Substitutions in a Minibinder for a CheW-like Domain

One phenylalanine, on a strand near the end of the target's chain, gives this site its character: a broad, greasy ring within reach of a binder. The target is a CheW-like domain-containing protein from an unclassified member of the Acidobacteriota; CheW proteins are adaptors in bacterial chemotaxis. Structures and outcomes alike are computed here, not measured, so every statement about binding is a prediction.

Target sequence (possibly one domain of the protein): MKPLDSILLLKSGQSLFGIELRYIREISSDFSIFPLPAKLANISHLALLRGIPFAVVSSEYFLQIEHKVREKLVVLIGQMGIFVDEAVQSISPEQLSIQENGAESGNSFVKQVVQYRNRIIPILDIQAILNDQPDFEFISI
Starting minibinder, 67 residues: MSIEELLERGPPEVRRLLARLLARAARKRVERGESKEEVLREFKEKLERHPSFREVAEEFERRFLSS

Predicted structure:
């Protein structure tokens, strides 16, 4: 298993999660949102940032949290993005203790579960999320 | 604003992204054993029901067939 990169600690509602910095291209509050008419399993919106579209993956889908506020776009590799409320801080891997790997967590979109101080933080498996195969079905308009 | 309006009046990068995502989904179905020809037909039929997606369907076909 690859060693963990530095992570960016992110917040959506009351939930904390992490994304490895190597997958992050930028974070922006200046975007437009467009709902998709087709149901793609983990993609519900496009975001347009400076004329460039990004497919938005839902943290609700991958982490099973109920939160729909769209304050910031974390731009990822592959023209993908994820909405969050807040980018809290970056954390180097030596500040973390690994609690579980993704297989042990029971969630295939979590690479590892780590502890930072007294908080338990799931680290998203960005490769698994990017490789998730959407069910293709057109939603009736 | 709707995705249909974005496809009609927005940057061509939108249809390219959608076509790329659809081609990836179609390719994974073929990798699991579905017929390439049947997958292409199914995706095109669904896309072409919506006039605003006609160009997406064309771009999807090019990407899927060239991969």
């Amino acid at each position: 298993m690859k060693p963990l990169d530095s992570i960016l600690l992110l917040k959506s509602g009351q939930s904390l999660f992490g994304i490895e910095l190597r997958y992050i291209r930028e974070i922006s509050s200046d975007f437009s949102i467009f709902p998709l008419p087709a149901k793609l399993a983990n993609i519900s919106h496009l975001a347009l940032l400076r004329g460039i579209p990004f497919a938005v993956v839902s943290s609700e889908y991958f982490l099973q949290i109920e939160h729909k506020v769209r304050e910031k776009l974390v731009v990822l590799i592959g023209q993908m993005g994820i909405f969050v409320d807040e980018a809290v801080q970056s954390i180097s891997p030596e500040q973390l203790s690994i609690q579980e790997n993704g297989a042990e967590s029971g969630n295939s979109f979590v690479k590892q579960v780590v502890q930072y101080r007294n908080r338990i933080i799931p680290i998203l498996d960005i490769q698994a999320i990017l490789n998730d195969q959407p069910d293709f079905e057109f939603i009736s308009i | 604003m709707s995705i249909e309006e974005l496809l009609e009046r927005g940057p061509p990068e939108v249809r390219r992204l959608l076509a790329r995502l659809l081609a990836r989904a179609a390719r994974k179905r073929v990798e699991r054993g579905e017929s390439k020809e049947e997958v292409l037909r199914e995706f095109k039929e669904k896309l072409e029901r919506h006039p605003s997606f006609r160009e997406v369907a064309e771009e999807f076909e090019r990407r899927f067939l060239s991969s």

That phenylalanine is target F136. Near it in sequence are Q133, P134 and F138, and the site also takes in F34, P37, I43, L46, P53, F54 and A55. In the starting model, binder helix 1 reaches F34 and P37, helix 2 supplies a long run of contacts from E13 to R32, and helix 3 covers F136. Each trial is compared with the parent, meaning the best design so far, and the starting design is the first parent. Substitutions made together are judged together.

1. Trial 1. What happens when the parent takes L17S/R20L, both on binder helix 2? Prediction: L17S/R20L is expected to be a far weaker binder, and the parent stays. In the parent, L17 lies against target P53, F54, A55 and Q79, while the R20 side chain hydrogen-bonds to the backbone of G78 and to Q79. The variant yields no reliable docked arrangement, so there are no new contacts to read. Probably serine is too small and polar to replace leucine here, and leucine cannot make arginine's hydrogen bonds, but the two effects cannot be separated.

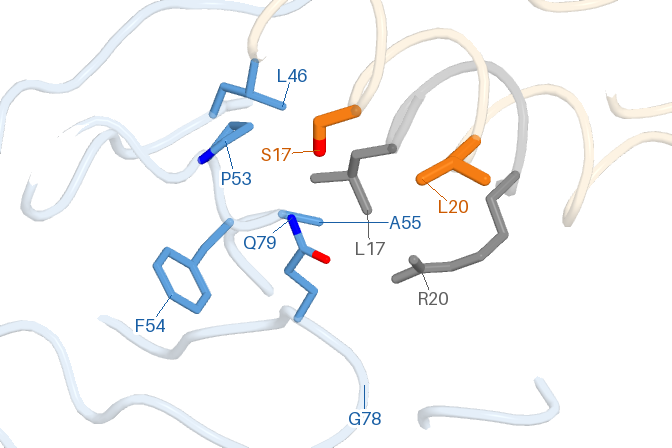
Close-up of L17S and R20L, with the old side chains gray, the new ones orange and target residues L46, P53, F54, A55, G78 and Q79 blue. Only one of the repeated predictions is pictured each time, with dashes for its possible hydrogen bonds; the text goes by what most predictions agree on, which may be fewer bonds.

2. Trial 2. Can the parent accept L6I/L21F/R29F, the first on helix 1 and the others on helix 2? Prediction: this variant is expected to be a far weaker binder, so nothing is carried forward. The parent's L6 touches target F34 and L48, its L21 touches I43, and its R29 has no steady partner. No trustworthy pose emerges for the variant. With three substitutions and no new contacts, the cause stays open.

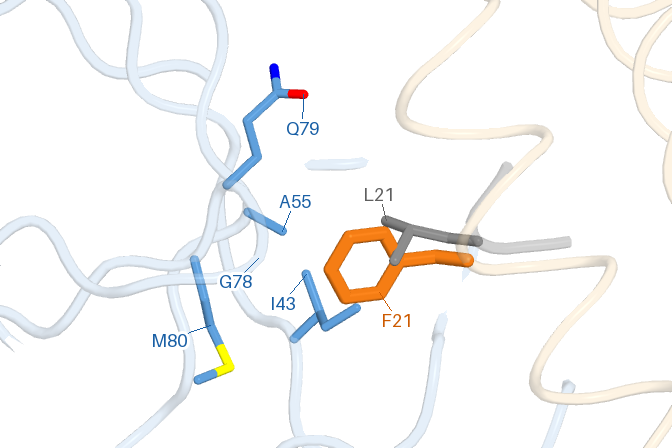
Close-up of L21F beside target residues I43, A55, G78, Q79 and M80.

3. Trial 3. How does the parent respond to S2H/L21Q/K46F, spread over the N-terminal loop, helix 2 and helix 3? Prediction: it is expected to become a weaker binder, and the parent is kept. F46 leaves target F136 for F138 and I141. Q21 has only faint contact with L40, I43, A55 and M80, and H2 loses the slight touch S2 had on F34. Elsewhere, L17 and R20 let go of Q79, and L18 lets go of L46. A likely factor is polar glutamine among greasy target residues.

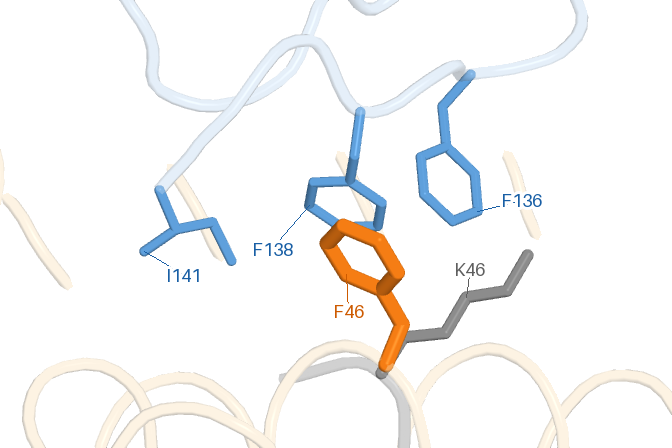
Close-up of K46F with target residues F136, F138 and I141.

4. Trial 4. What do E4K/R20A/R29F do, one on helix 1 and two on helix 2? Prediction: the variant is expected to be a weaker binder, leaving the parent in place. There are gains: F29 now meets target F136, as does A25, L18 reaches P37, and R32 forms a salt bridge with D135. Against them, A20 has no steady contact where R20 had hydrogen bonds to G78 and Q79, K4 only grazes I141, I3 loses P37, L17 loses Q79 and L18 loses L46. The missing hydrogen bonds may outweigh the gains, since alanine's side chain can form none.

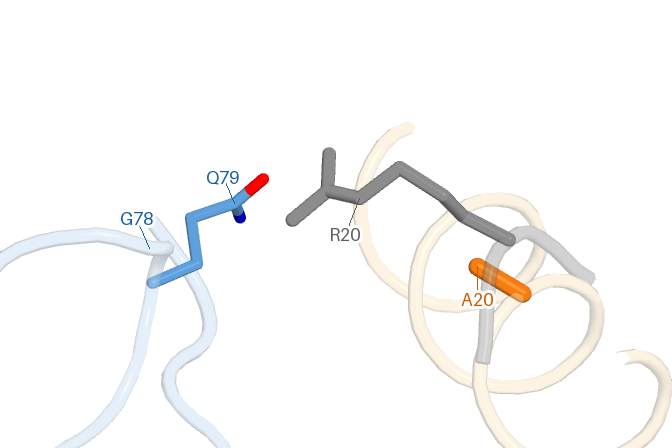
Close-up of R20A with target residues G78 and Q79.

5. Trial 5. Would I3L/E4D/L17M, all swaps between similar residues on helices 1 and 2, suit the parent? Prediction: they are expected to give a weaker binder, and the parent stays. M17 keeps L17's contacts with target P53, F54, A55 and Q79, and L3 adds L36 to P37. D4, however, no longer touches I141, perhaps because aspartate is shorter than glutamate. R20 loses its hydrogen bond to Q79 and R32 its bond to Q133, while K46 gains F138. Retained contacts at position 17 are evidently not enough to rescue the set.

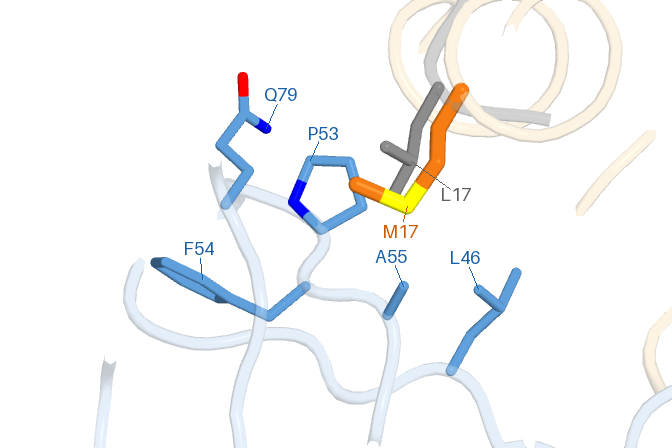
Close-up of L17M with target residues L46, P53, F54, A55 and Q79.

6. Trial 6. What follows from L17K/A25K/K46G, which adds two lysines on helix 2 and removes one on helix 3? Prediction: a far weaker binder is expected, so the parent is unchanged. It has L17 against target P53, F54, A55 and Q79, A25 against P134, and K46 against F136. The variant has no dependable pose. One plausible reason is that a charged lysine is a poor match for the greasy surface around P53 and F54, though the other substitutions may matter as much.

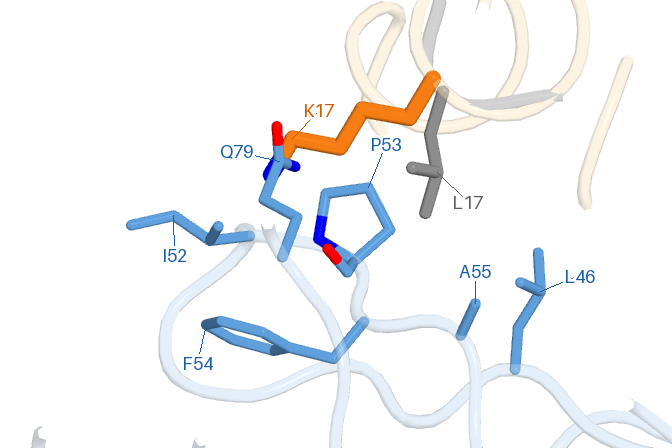
Close-up of L17K, the variant laid onto the earlier design's pose, with target residues L46, I52, P53, F54, A55 and Q79.

7. Trial 7. Does methionine work at two places at once, V14M on helix 2 and H50M in the loop after helix 3? Prediction: V14M/H50M is expected to be a weaker binder, and the parent remains. M14 holds target P53 and adds L46; M50 holds I141 but gives up F138. A25 gains F136, F43 gains F138, and R32 trades its hydrogen bond to Q133 for a salt bridge with D135. L17 loses Q79 and K46 loses F136. This mixture of gains and losses does not settle the cause.

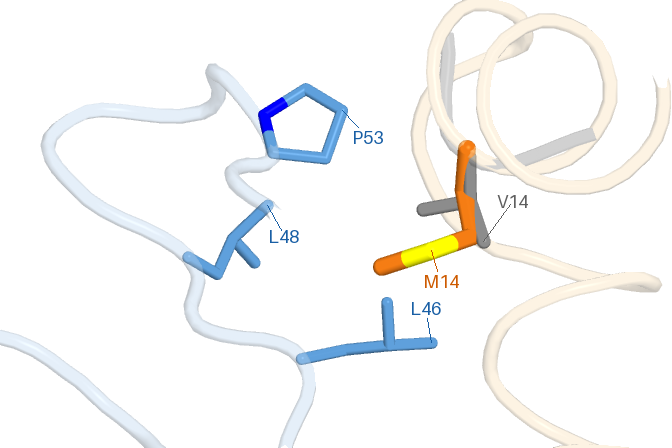
Close-up of V14M with target residues L46, L48 and P53.

8. Trial 8. How does the parent take P11S/K28L/R32Y, one in a loop and two on helix 2? Prediction: the result is expected to be a weaker binder, and none of the three is kept. L28 and Y32 still touch target Q133, but the hydrogen bond from R32 to Q133 is gone. S11 drops a faint contact with G51, while I3 gains F34 and K46 gains F138. Losing the hydrogen bond, along with two positive charges, may contribute.

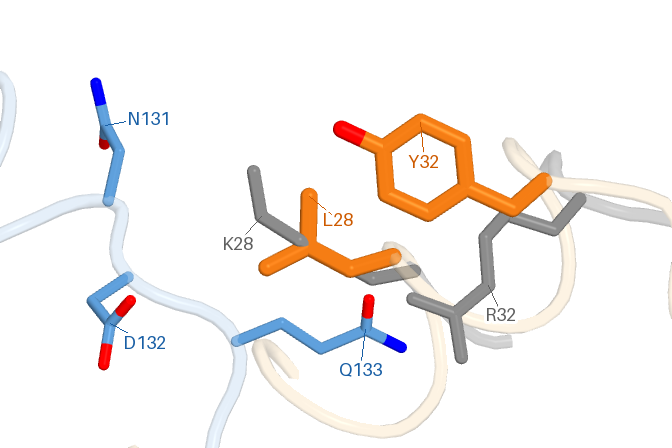
Close-up of K28L and R32Y with target residues N131, D132 and Q133.

9. Trial 9. What if polar side chains enter through I3T/L6E/A25Q, on helices 1 and 2? Prediction: the variant is expected to be a far weaker binder, and the parent holds. There, I3 meets target P37, L6 meets F34 and L48, and A25 meets P134. No reliable pose replaces these contacts. Swapping greasy side chains for polar ones, including a charged glutamate facing F34 and L48, is a likely reason, although no single change is isolated.

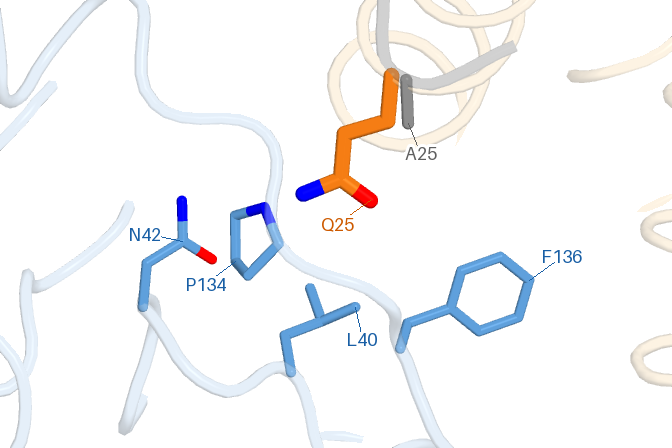
Close-up of A25Q with target residues L40, N42, P134 and F136.

10. Trial 10. Can helices 2 and 3 absorb L17P/R24F/L47V? Prediction: a far weaker binder is expected, and the parent carries on. Its L17 lies on target P53, F54, A55 and Q79, its R24 side chain hydrogen-bonds to the backbone of L130 and touches N131, and its L47 covers F136. The variant cannot be placed reliably. Phenylalanine's side chain cannot replace arginine's hydrogen bond, which may be part of the loss.

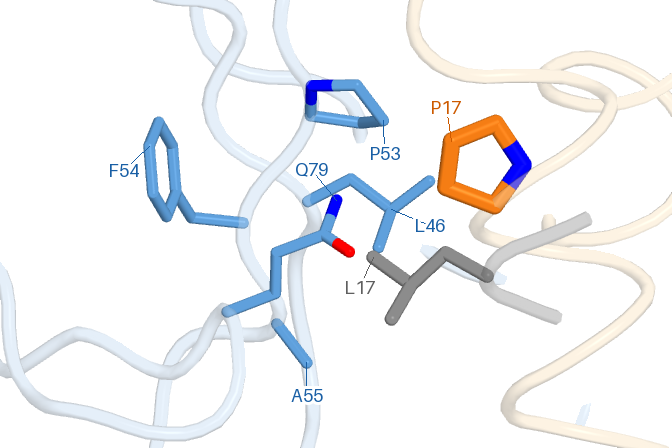
Close-up of L17P, the variant laid onto the earlier design's pose, with target residues L46, P53, F54, A55 and Q79.

11. Trial 11. What do L47M/H50R/F53W bring, running from helix 3 through the loop to helix 4? Prediction: this variant is expected to be a stronger binder and becomes the parent. M47 keeps target F136 and adds F138. R50 keeps F138 but leaves I141, and W53 stays on P37 and F138. K46 also gains F138, while R32 loses its hydrogen bond to Q133. Tryptophan's larger aromatic surface may help against P37 and F138, but the three share the credit.

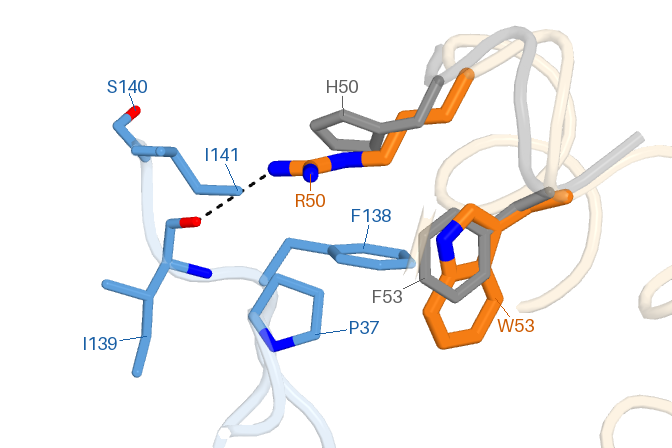
Close-up of F53W and H50R with target residues P37, F138, I139, S140 and I141.

12. Trial 12. How does the new parent cope with L6Q/L17I/L21Q on helices 1 and 2? Prediction: it is expected to become a far weaker binder, so the substitutions are dropped. The leucines they replace meet target F34 and L48 (L6), P53, F54, A55 and Q79 (L17), and I43 (L21). No dependable pose is found. Two polar glutamines in greasy surroundings are a reasonable suspect; the part played by L17I is unclear.

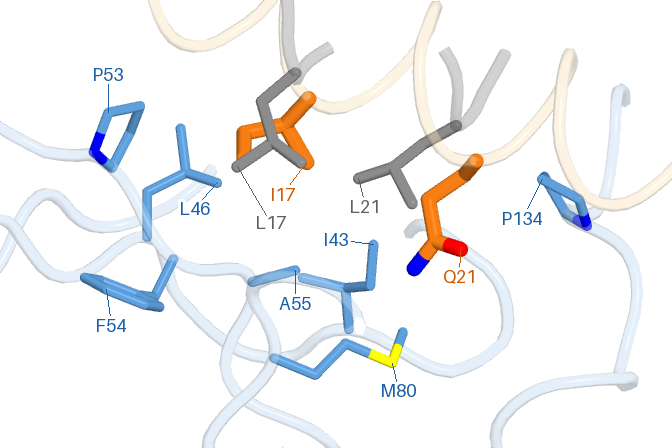
Close-up of L17I and L21Q with target residues I43, L46, P53, F54, A55, M80 and P134.

13. Trial 13. What becomes of the parent with L17I/F43N/M47R, on helices 2 and 3? Prediction: the variant is expected to be a far weaker binder, and the parent stands. F43 covers target F136, M47 covers F136 and F138, and L17 sits by P53, F54, A55 and Q79. The variant offers no reliable pose to compare. Small, polar asparagine probably makes a poor substitute for an aromatic ring at F136, though the trial does not single it out.

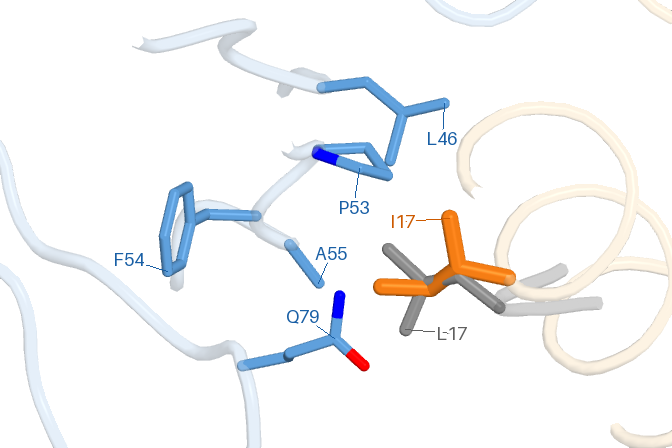
Close-up of L17I with target residues L46, P53, F54, A55 and Q79.

14. Trial 14. Is there anything to gain from S2T/L22I, in the N-terminal loop and on helix 2? Prediction: S2T/L22I is expected to be a stronger binder, and both substitutions join the parent. I22 keeps target F136 and adds L40, T2 has the same slight contact with F34 as S2, and R29 gains a salt bridge with D135. Isoleucine is as greasy as leucine and equal in size, which fits the contacts, but S2T may also contribute.

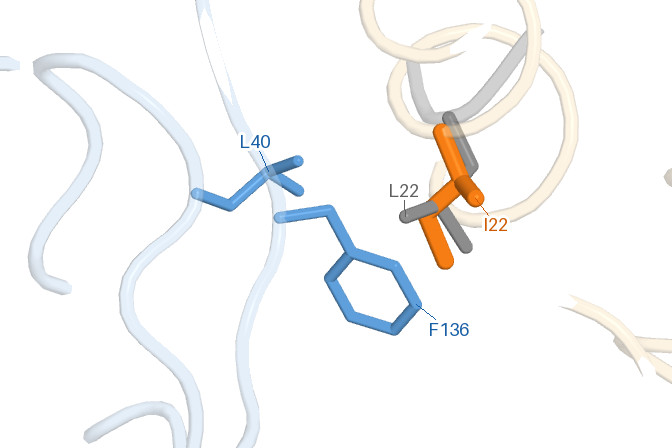
Close-up of L22I with target residues L40 and F136.

15. Trial 15. What do P11N/E13P/R29T do to the loop before helix 2 and to the helix itself? Prediction: a stronger binder is expected, and all three are carried into the parent. P13 stays on target P53. N11 loses a faint contact with G51, and T29 gives up the salt bridge with D135. I3 moves from P37 to F34, L6 loses L48 and L17 loses A55. More is lost than gained, so the contacts do not explain this result.

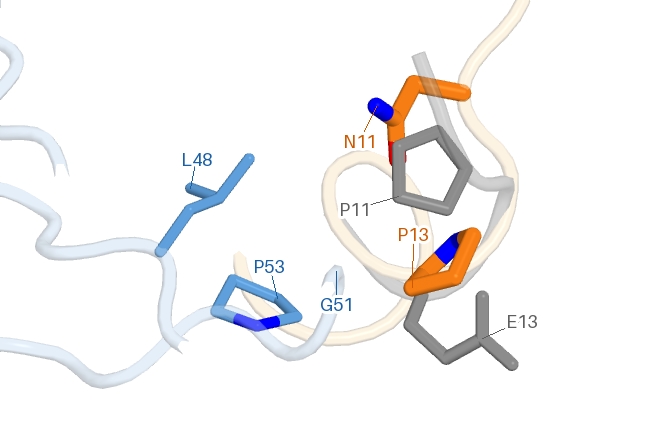
Close-up of E13P and P11N with target residues L48, G51 and P53.

16. Trial 16. Do M1Q/E5D/E37A, at the N-terminus and on helices 1 and 3, matter to the parent? Prediction: the variant is expected to bind about equally well, and the parent is retained. Q1 only grazes target F34, where M1 had fuller contact. Positions 5 and 37 have no steady target contact before or after, which fits the small effect.

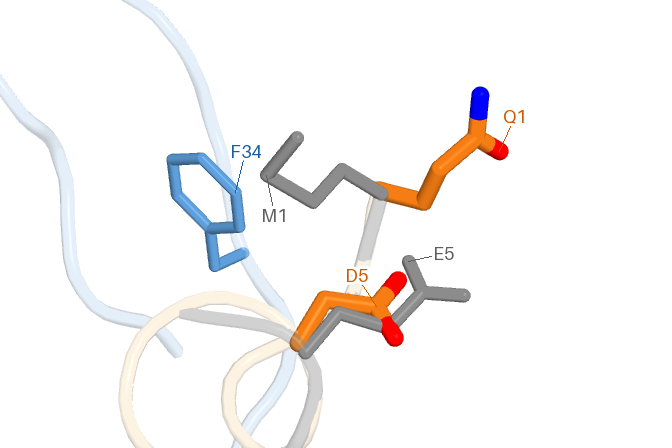
Close-up of M1Q and E5D with target residue F34.

17. Trial 17. What happens with T2Y/K28Y/K46H, in the N-terminal loop and on helices 2 and 3? Prediction: it is expected to be a far weaker binder, and the parent stays. In the parent, K46 touches target F136 and F138, hydrogen-bonds through its side chain to the backbone of F136, and forms a salt bridge with E137; H46 keeps only F138. Y28 swaps P134 for Q133 and a hydrogen bond to the backbone of N131. Y2 still grazes F34, L6 gains L48 and R50 gains P37. The lost salt bridge is a likely contributor, since histidine is shorter than lysine and often uncharged.

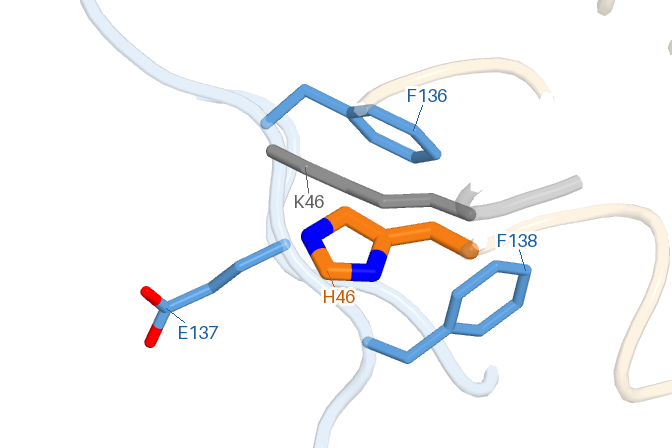
Close-up of K46H with target residues F136, E137 and F138.

18. Trial 18. Does M1Q/F64L, at the N-terminus and on helix 4, shift the balance? Prediction: no real change in binding is expected, and the parent is kept. Q1 still meets target F34, as M1 does, and position 64 has no steady target contact with either residue. Both observations fit a neutral outcome.

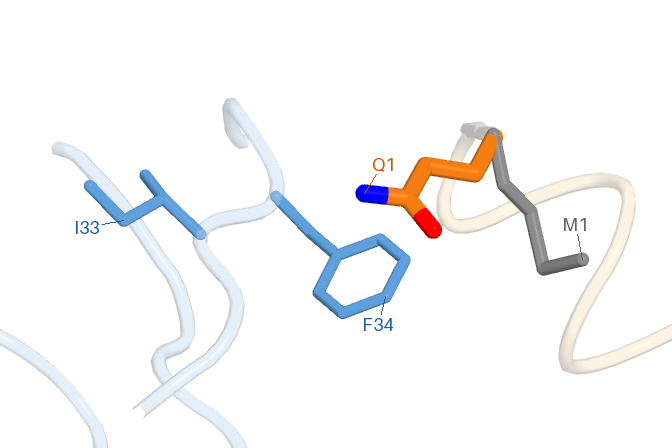
Close-up of M1Q with target residues I33 and F34.

19. Trial 19. How does the parent tolerate L6Y/K46E, on helices 1 and 3? Prediction: the pair is expected to be a far weaker binder, and neither is adopted. The parent's L6 touches target F34, and its K46 has the F136, E137 and F138 contacts described in trial 17. No reliable pose appears. Glutamate would bring a negative charge towards negative E137, a probable source of trouble, though L6Y may share the blame.

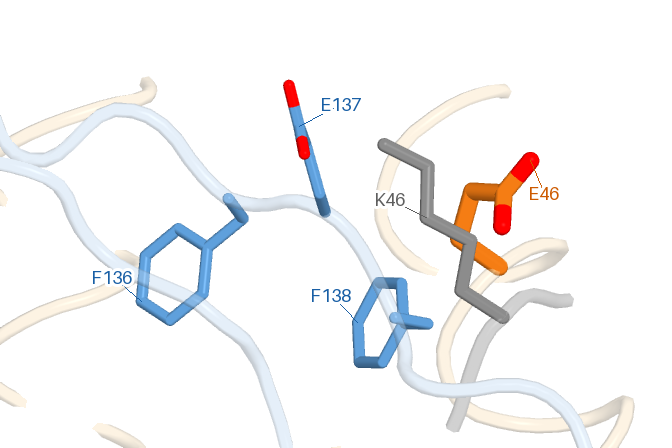
Close-up of K46E with target residues F136, E137 and F138.

The overall best is the parent set in trial 15. It carries S2T, P11N, E13P, L22I, R29T, L47M, H50R and F53W, and is expected to be a far stronger binder than the starting design.

Final minibinder: MTIEELLERGNPPVRRLLARLIARAARKTVERGESKEEVLREFKEKMERRPSWREVAEEFERRFLSS

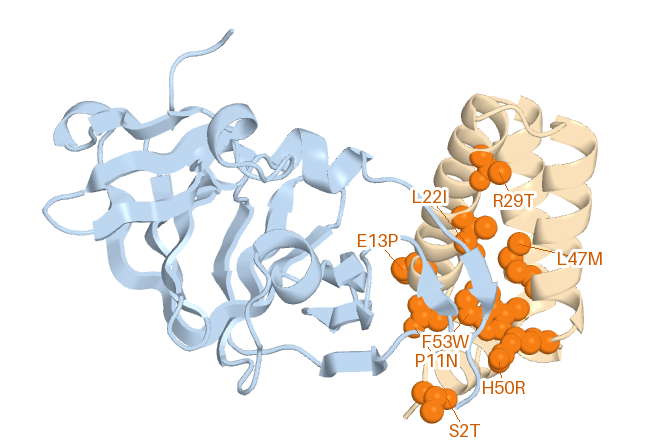
The whole final complex, with the target pale blue, the binder pale orange and the side chains that differ from the start shown as orange spheres.

What this target wants from a binder

The predictions favor greasy side chains across most of the site. On helix 2, leucine at 17 faces target P53 and F54, and every replacement tried there fell in a weaker variant, even methionine, which kept the contacts; each had companions, so the doubt remains. Leucine at 6, near F34, and leucine at 21, near L40 and I43, show the same pattern. Around F136 and F138, the best design uses isoleucine at 22, phenylalanine at 43, methionine at 47 and tryptophan at 53.

A few positions call for polar or charged side chains. Arginine at 20 hydrogen-bonds to G78 and Q79, and both variants lacking it are predicted to be weaker. Lysine at 46 pairs with E137, and phenylalanine, glycine, histidine and glutamate all appeared there in weaker variants. Small alanine at 25 suits P134 better than lysine or glutamine seems to, again with companions present.

Position 1 looks tolerant of glutamine. What the predictions advise against is polar or charged groups facing F34, P53 or F136, negative charge near E137, and the loss of arginine at 20. Contacts alone are an imperfect guide: trial 15 is predicted to improve binding while giving several up.